# Shaping a minibinder against a single-stranded DNA-binding protein

The starting design is a helical minibinder of 90 residues. It lays helices 2, 3 and 4 and nearby loops against the strands and loops of its target, a single-stranded DNA-binding protein from Betaproteobacteria. Every structure and outcome here is computed, and no binding was measured.

Target: MINIEVKSTEVSTKSGNSARTGKPYSIREQVGVYAFLHDRDGKPNPYPTRITVILRDEQEPYPVGLYTLAPESLYADRFAQLSLGPVLRPVAGQKSTIKAA

Starting design: GDEAEKIIEMILDVQKGNPEKLLSLSFKLEDAAEEEKDEGEKKILRRGARILNRMAQSYYEKRELVEEFYSLMSKIFTDEDLKEELKALQ

Folding the sequences together gives this model.
């Protein structure tokens, strides 16, 4: 099970113009999210790896705290390869006490 | 508004009646993302594809996911284009 730590509620906004519509767009990403990964020999990486999570326009960032991947993070892509789109689940028993910093 | 609600209901109707067609659209968005040069649009397409995949797996009565999908796609597609794609799935 992959462990994830949210260390910050900081949100980065990325903007651009869509070539398809000619209209501006923006997306919000939470940038204080860290995954504790393993190398191919199964040994823990001594350093957490920063990842980003796209937020809905009105979604509050994930509160600071410990998370795991929800099962729905895994899916089969168009090549029938197992792929990952992170969906974070708070560590059990901690939901009501974890708030944004 | 009124157009947003109509499109959301169309997506819900496809999810309820033909969830495999949402998966097909998901794969179409993945293909589009692969060829997209703008990193922001690529991220939007990939996330939209993931949401459709989740909806096709019968994540079911989560109107939130449908609203998220519409909000995301409307950043780079017109309502007319979205309606046209969805009509083809019904």
């Amino acid at each position: 099970m992959i462990n994830i730590e949210v260390k910050s509620t900081e949100v980065s906004t990325k903007s651009g113009n869509s070539a398809r519509t000619g209209k501006p767009y923006s997306i919000r990403e939470q940038v204080g999210v860290y995954a504790f990964l393993h190398d191919r020999d199964g040994k823990p990486n001594p350093y957490p790896t920063r990842i980003t999570v796209i937020l809905r326009d009105e979604q509050e960032p994930y509160p600071v705290g410990l998370y795991t991947l929800a099962p729905e993070s895994l899916y089969a892509d168009r090549f029938a390869q197992l792929s990952l789109g992170p969906v974070l689940r708070p560590v059990a028993g901690q939901k009501s006490t974890i708030k944004a910093a | 508004g009124d157009e947003a609600e109509k499109i959301i209901e169309m997506i819900l109707d496809v999810q309820k009646g033909n969830p495999e067609k949402l998966l097909s659209l998901s794969f179409k968005l993945e293909d589009a993302a692969e060829e997209e040069k703008d990193e922001g649009e690529k991220k939007i397409l990939r996330r939209g594809a993931r949401i459709l995949n989740r909806m096709a797996q019968s994540y079911y009565e989560k109107r939130e996911l449908v609203e998220e999908f519409y909000s995301l796609m409307s950043k780079i597609f017109t309502d007319e284009d979205l309606k046209e794609e969805l009509k083809a799935l019904q």

Residues belong to the binder unless marked as the target's. In helix 2, F27, E30 and D31 gather around target R78. E36, E41 and F77 meet target R20, while helix 3 crosses target Y25, I27, I54 and Y75. From helix 4, E68 and K75 reach target R56 and D57. Each mutant is built on, and compared with, the working design, meaning the best so far.

## Helices 2 and 3 and target R78

What comes of Q57N/L86V, which shortens side chains in helices 3 and 5?

Result: This mutant is predicted to bind better and becomes the working design. Neither position holds a lasting contact with the target before or after. Elsewhere, T78 settles against target T21, so the benefit may be indirect.

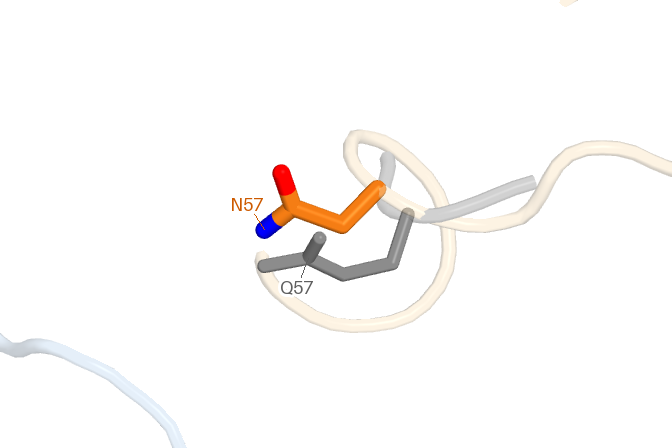
Q57N, with the old side chain in gray and the new in orange; target residues, blue in these close-ups, are too distant to appear. In every panel, a dashed line is a polar contact in that particular model; the text follows the consensus of the predictions, so the two can differ.

How does S26E/N53D fare, adding acids to helices 2 and 3?

Result: The pair is predicted to impair binding and is dropped. Both acids form salt bridges with target R78, but E30 loses its hold on that arginine, and position 53 gives up target Y75 and the backbone of target A76. The new acids may simply displace an existing partner.

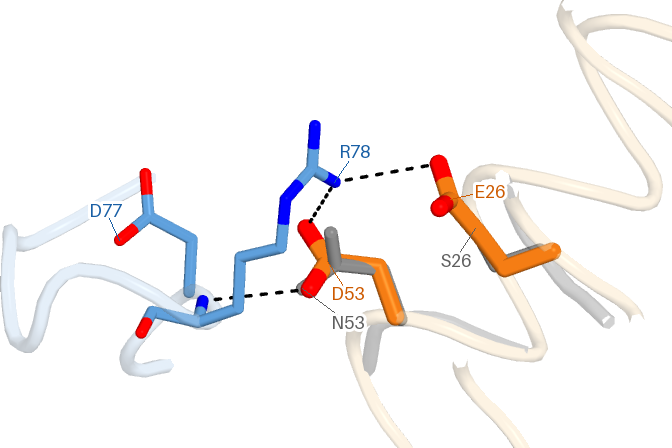
N53D and S26E beside target D77 and R78, with the old binder laid onto the new pose.

What about F27D/E30D/D31W/E41L, in helices 2 and 3?

Result: It is predicted to bind far worse, with no reliable placement on the target. The mutations alter the cluster around target R78 and remove the carboxylate through which E41 bonds to target S18, A19 and R20. Either disruption could be responsible.

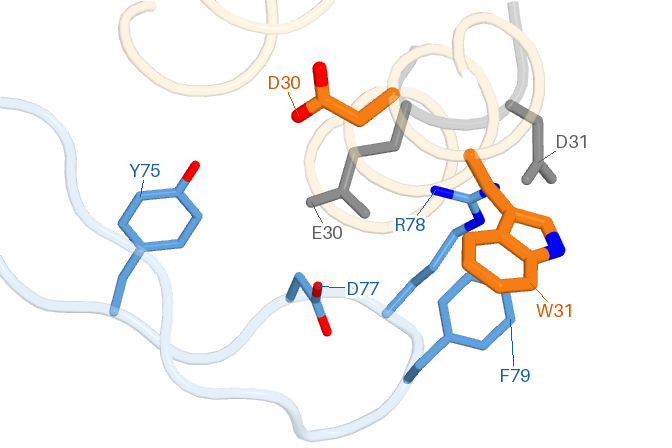
E30D and D31W overlaid on the earlier pose, near target Y75, D77, R78 and F79.

What if the glutamate at 26 comes with a leucine in helix 3, as S26E/K43L?

Result: Predicted binding is about the same, and the working design stays. E26 finds no partner. L43 keeps contact with target I27 and removes a positive charge near target K14, but loses the salt bridge to target E29. E30 and D31 also loosen around target R78, so gains and losses may cancel.

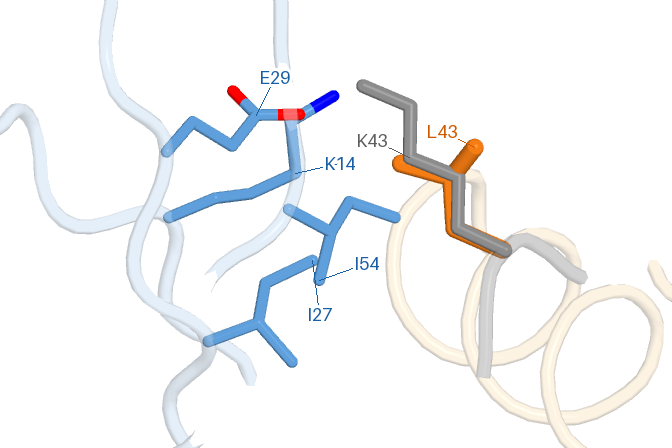
K43L among target K14, I27, E29 and I54.

## Helix 4 and the following loop

Does it matter if helix 4 keeps its charges but changes shape, with E68D/K75R?

Result: The swap is predicted to diminish binding. D68 gains a salt bridge to target R56, and R75 keeps the one to target D57. However, R75 lies against target Y25 and lacks the lysine's hydrogen bond to the target S26 backbone. Geometry seems to matter alongside charge.

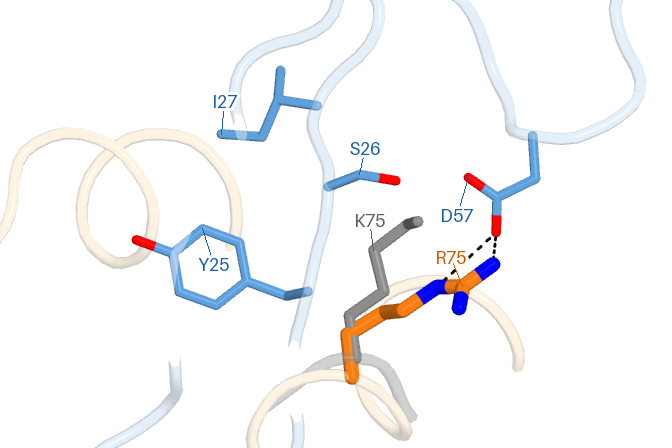
K75R with target Y25, S26, I27 and D57.

What follows from F27E/K28L/I76T/A88I, spread over helices 2, 4 and 5?

Result: A far worse binder is predicted, and its pose is uncertain. F27 had rested against target R78, and I76 against target S18 and Y25, while K28 and A88 had no regular partners. Losing nonpolar surface at 27 and 76 is a plausible cause.

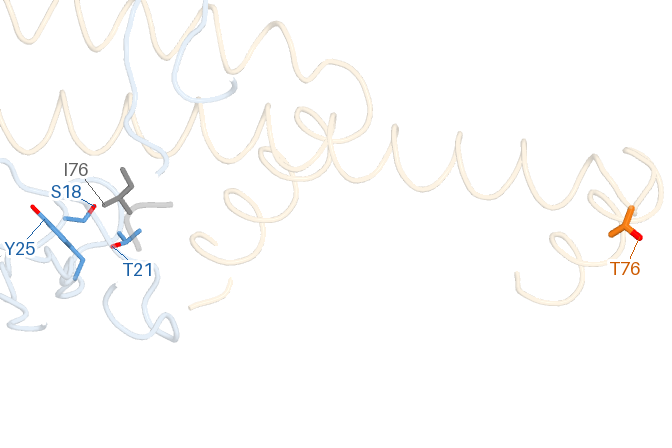
I76T superimposed on the earlier pose, with target S18, T21 and Y25.

Can an acid move from helix 3 to the loop after helix 4, through E41Q/F77D?

Result: This is predicted to impair binding severely, leaving no dependable complex. Glutamine cannot reproduce the salt bridge from E41 to target R20, and aspartate lacks the ring that F77 set against that arginine.

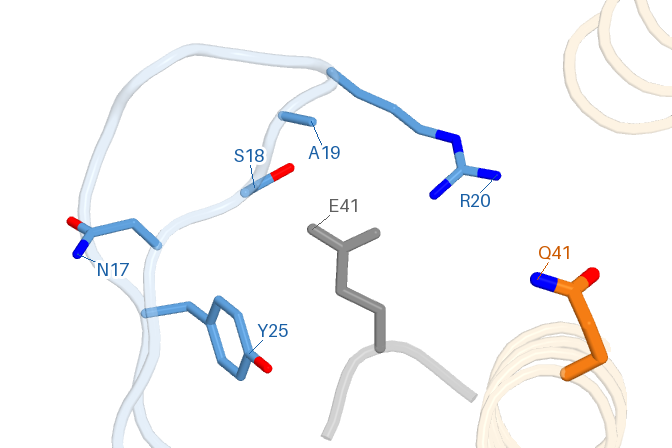
E41Q placed on the earlier pose, beside target N17, S18, A19, R20 and Y25.

## The face of helix 3

What is the effect of D31V/R47E, removing an acid from helix 2 and reversing a charge in helix 3?

Result: The mutant is predicted to bind much worse and cannot be positioned with confidence. D31 had paired with target R78, and R47 had leaned on target I54. This mutant alone cannot tell us which change matters.

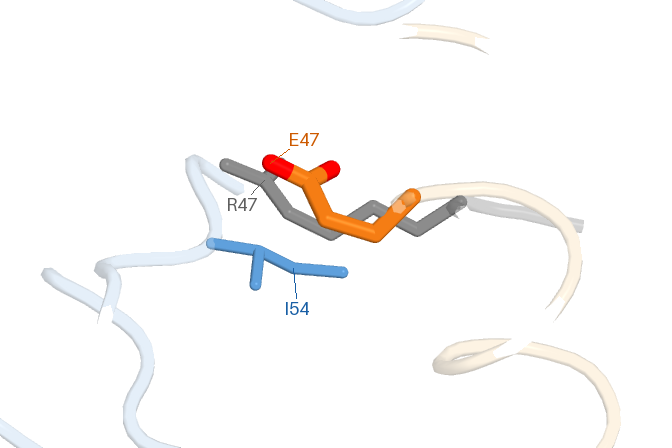
R47E next to target I54.

And if an aromatic ring leaves helix 2 while another enters helix 3, in F27Q/R50Y?

Result: The exchange is predicted to diminish binding. Q27 touches target R78 and F79. Y50 spreads over target E72, S73, Y75, G85 and V87, and its backbone hydrogen bond partner is target E72, where the arginine's was target G85. Yet E30 loses target R78, which may outweigh the broader contact.

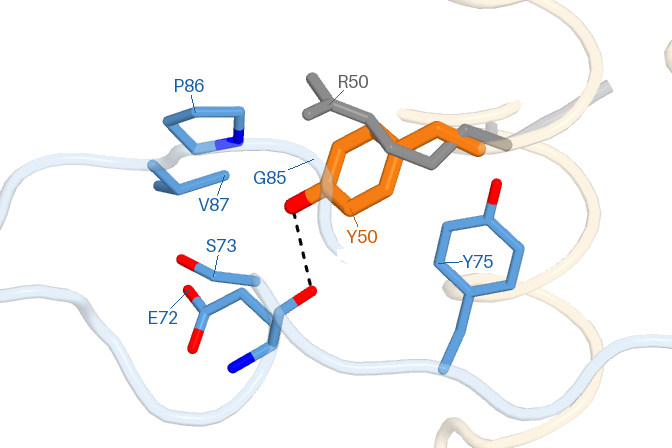
R50Y with target E72, S73, Y75, G85, P86 and V87.

How does the design respond to R50N/S74P, in helices 3 and 4?

Result: It is predicted to bind far worse, without a trustworthy pose. Asparagine may be too short to reach target Y75 and G85 as R50 did. S74 only grazed target K23, but a proline there could distort helix 4.

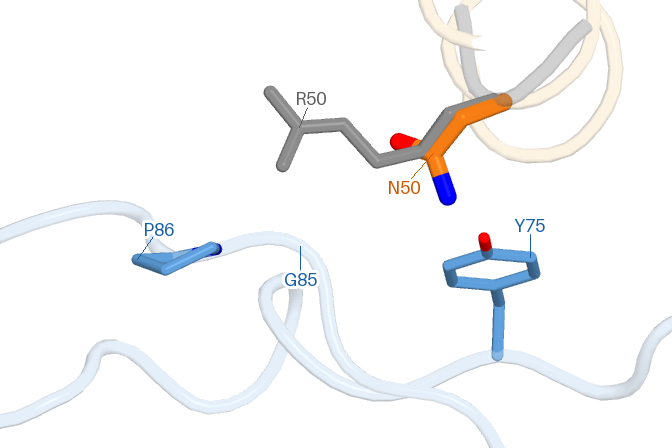
R50N overlaid on the earlier pose, near target Y75, G85 and P86.

What happens when R54I/E68W makes two charged helical positions hydrophobic?

Result: Predicted binding diminishes sharply, and no clear arrangement emerges. R54 had only brushed target E72, while E68 lay against target R56. Both mutations remove a charge complementary to its neighbour, and tryptophan may also crowd the site.

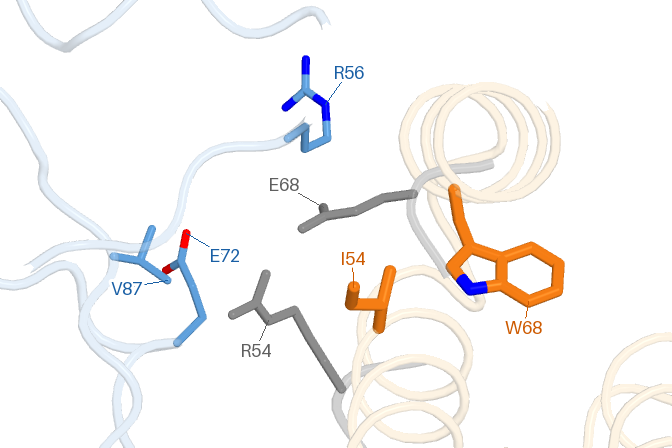
R54I and E68W superimposed on the earlier pose, with target R56, E72 and V87.

## Charged positions across the interface

What does D31E/K75V do, lengthening an acid in helix 2 and removing a charge from helix 4?

Result: Binding is predicted to be essentially unchanged, and neither mutation is kept. The salt bridges to target R78 and D57 go, and I76 slips off target S18. E31 still touches target R78, while V75 meets target Y25 and makes a backbone hydrogen bond to target T21, perhaps compensating.

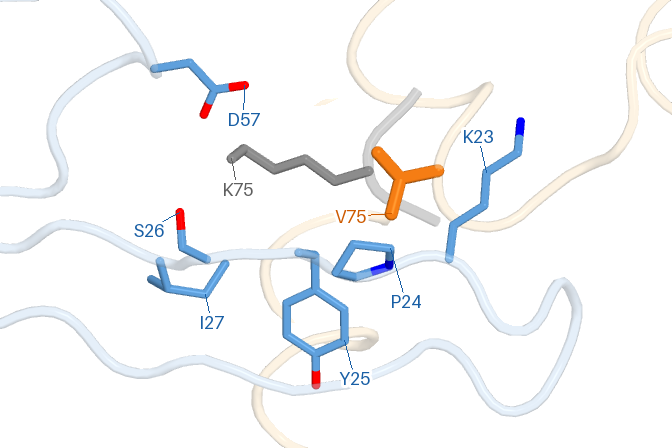
K75V beside target K23, P24, Y25, S26, I27 and D57.

Where does F27V/E36D/E41Y/R50Y lead, altering helices 2 and 3 and their connecting loop?

Result: These mutations are predicted to impair binding greatly, and the pose becomes unreliable. Of the acids paired with target R20, E36 is shortened and E41 loses its charge. The contacts of F27 with target R78 and R50 with target Y75 are also at stake, so no single cause stands out.

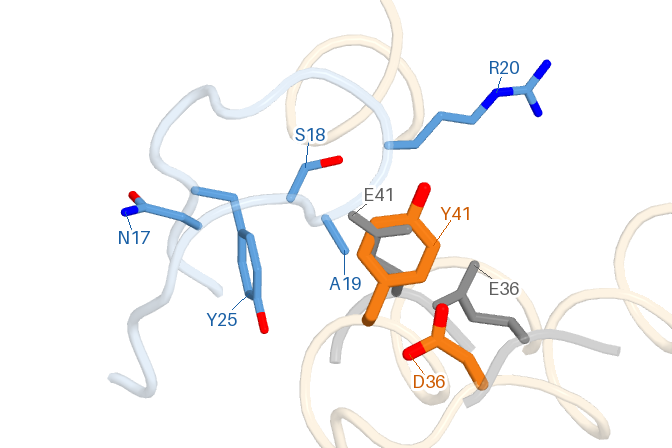
E41Y and E36D near target N17, S18, A19, R20 and Y25.

What of E36R/R50E/R54V/K75M, which reverses two charges and removes two others?

Result: Much worse binding is predicted, with no credible placement. R36 would put a positive charge by target R20, and E50 a negative one in the region of target E72. V54 and M75 cannot pair with target E72 and D57. Poor charge matching is a reasonable explanation.

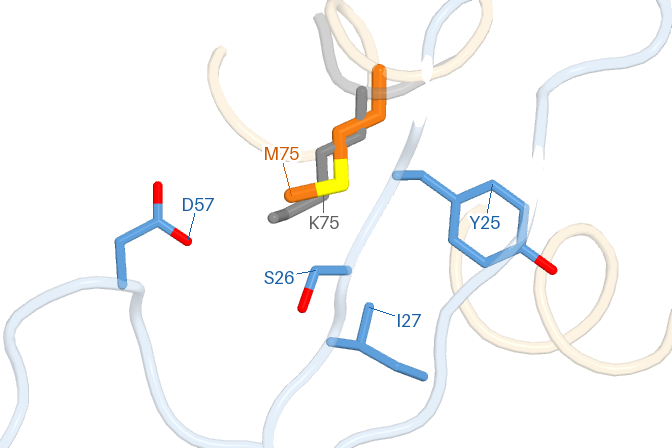
K75M with target Y25, S26, I27 and D57.

## Helix 3 and the flanking loops

How do one mutation in helix 1 and three in helix 3 combine in K16R/K43L/R50K/N53D?

Result: Together they are predicted to boost binding, and all four enter the working design. D53 forms a salt bridge and a hydrogen bond with target R78, the latter to its backbone, while touching target Y75 and D77. L23 joins in at that arginine as D31 leaves and E30 loses its hydrogen bond. L43 suits the nonpolar target I27 and I54, K50 only skims target Y75, and R16 stays clear. K43L and N53D brought no gain when each came with S26E, so their company appears to matter.

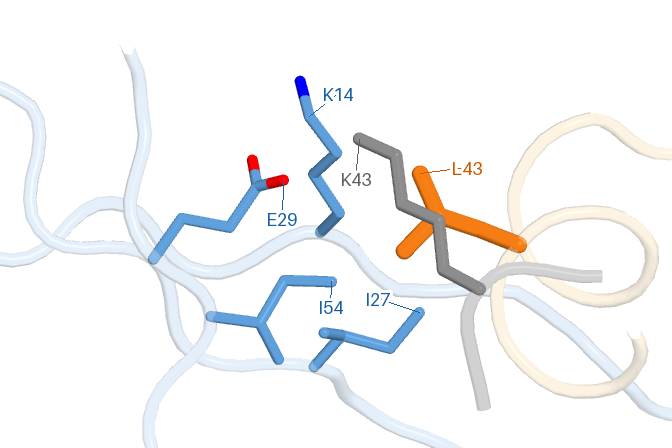
K43L shown with target K14, I27, E29 and I54.

What does R47E/I51Y bring to helix 3?

Result: This mutant is predicted to improve binding and becomes the working design. E47 keeps the contact with target I54, and Y51 lightly touches target R56. E68 gains a salt bridge to target R56 and R54 bonds to the target G85 backbone, though E41 loses its hydrogen bond to target S18. Less positive charge near target R56 may help. The earlier setback with R47E could therefore reflect D31V or the different background.

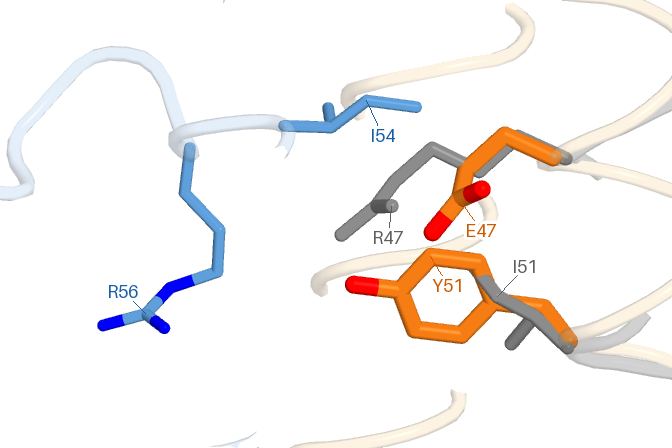
R47E and I51Y beside target I54 and R56.

How does F27K/E36K/D38I/F77Y turn out, changing helix 2 and two loops?

Result: It is predicted to bind far worse, with no well-supported pose, and is discarded. K27 and K36 would bring positive charges to target R78 and R20, and I38 cannot replace the side-chain hydrogen bond from D38 to target Y25. Y77 keeps a ring for target R20, but its own effect is unknown.

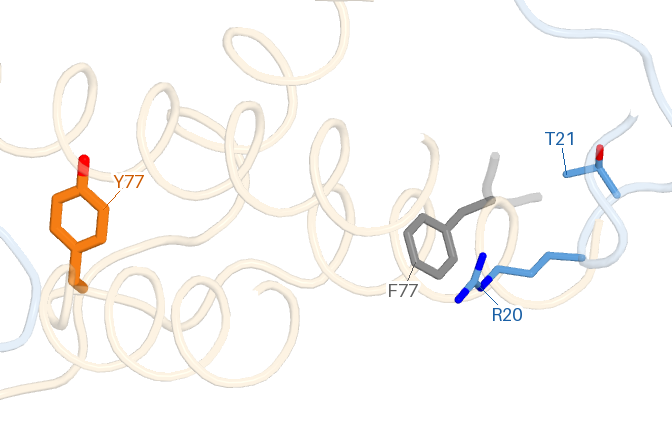
F77Y overlaid on the earlier pose, near target R20 and T21.

## What this target wants

The best design carries K16R/K43L/R47E/R50K/I51Y/N53D/Q57N/L86V. It is predicted to bind far better than the start, with a confidently modelled interface in which N57 now hydrogen-bonds to the target A76 backbone.

Final design: GDEAEKIIEMILDVQRGNPEKLLSLSFKLEDAAEEEKDEGEKLILREGAKYLDRMANSYYEKRELVEEFYSLMSKIFTDEDLKEEVKALQ

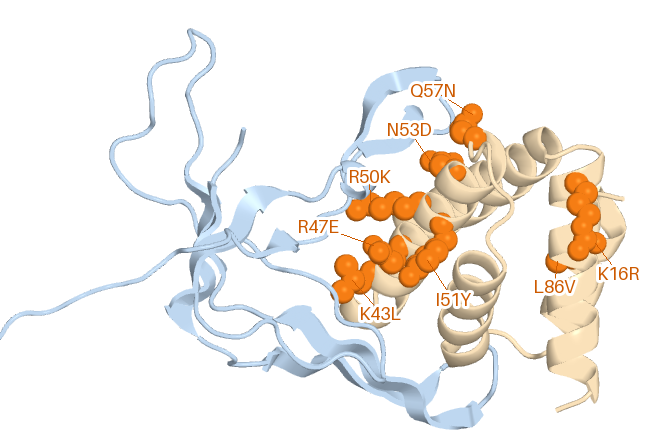
The final complex, with the target pale blue, the binder pale orange and side chains that differ from the start as orange spheres.

The predictions favor surrounding the target's loop arginines with both acids and nonpolar side chains. E30, D53, L23 and F27 serve target R78, while E36, E41 and F77 serve target R20. Between these sites, hydrophobic L43, I44 and I76 cover target Y25, I27 and I54, and D38 hydrogen-bonds to target Y25.

They also favor long basic side chains at 50 and 54 by target Y75, and glutamate at 68 for target R56. K75 pairs with target D57, although valine was tolerated there alongside D31E.

Since mutations always came in groups, the cautions apply to combinations. Every mutant that replaced F27, E36, E41 or F77 was predicted to bind worse. The predictions also argue against positive charges facing target R20 or R78, proline in helix 4, and new contacts that cost E30 its salt bridge to target R78.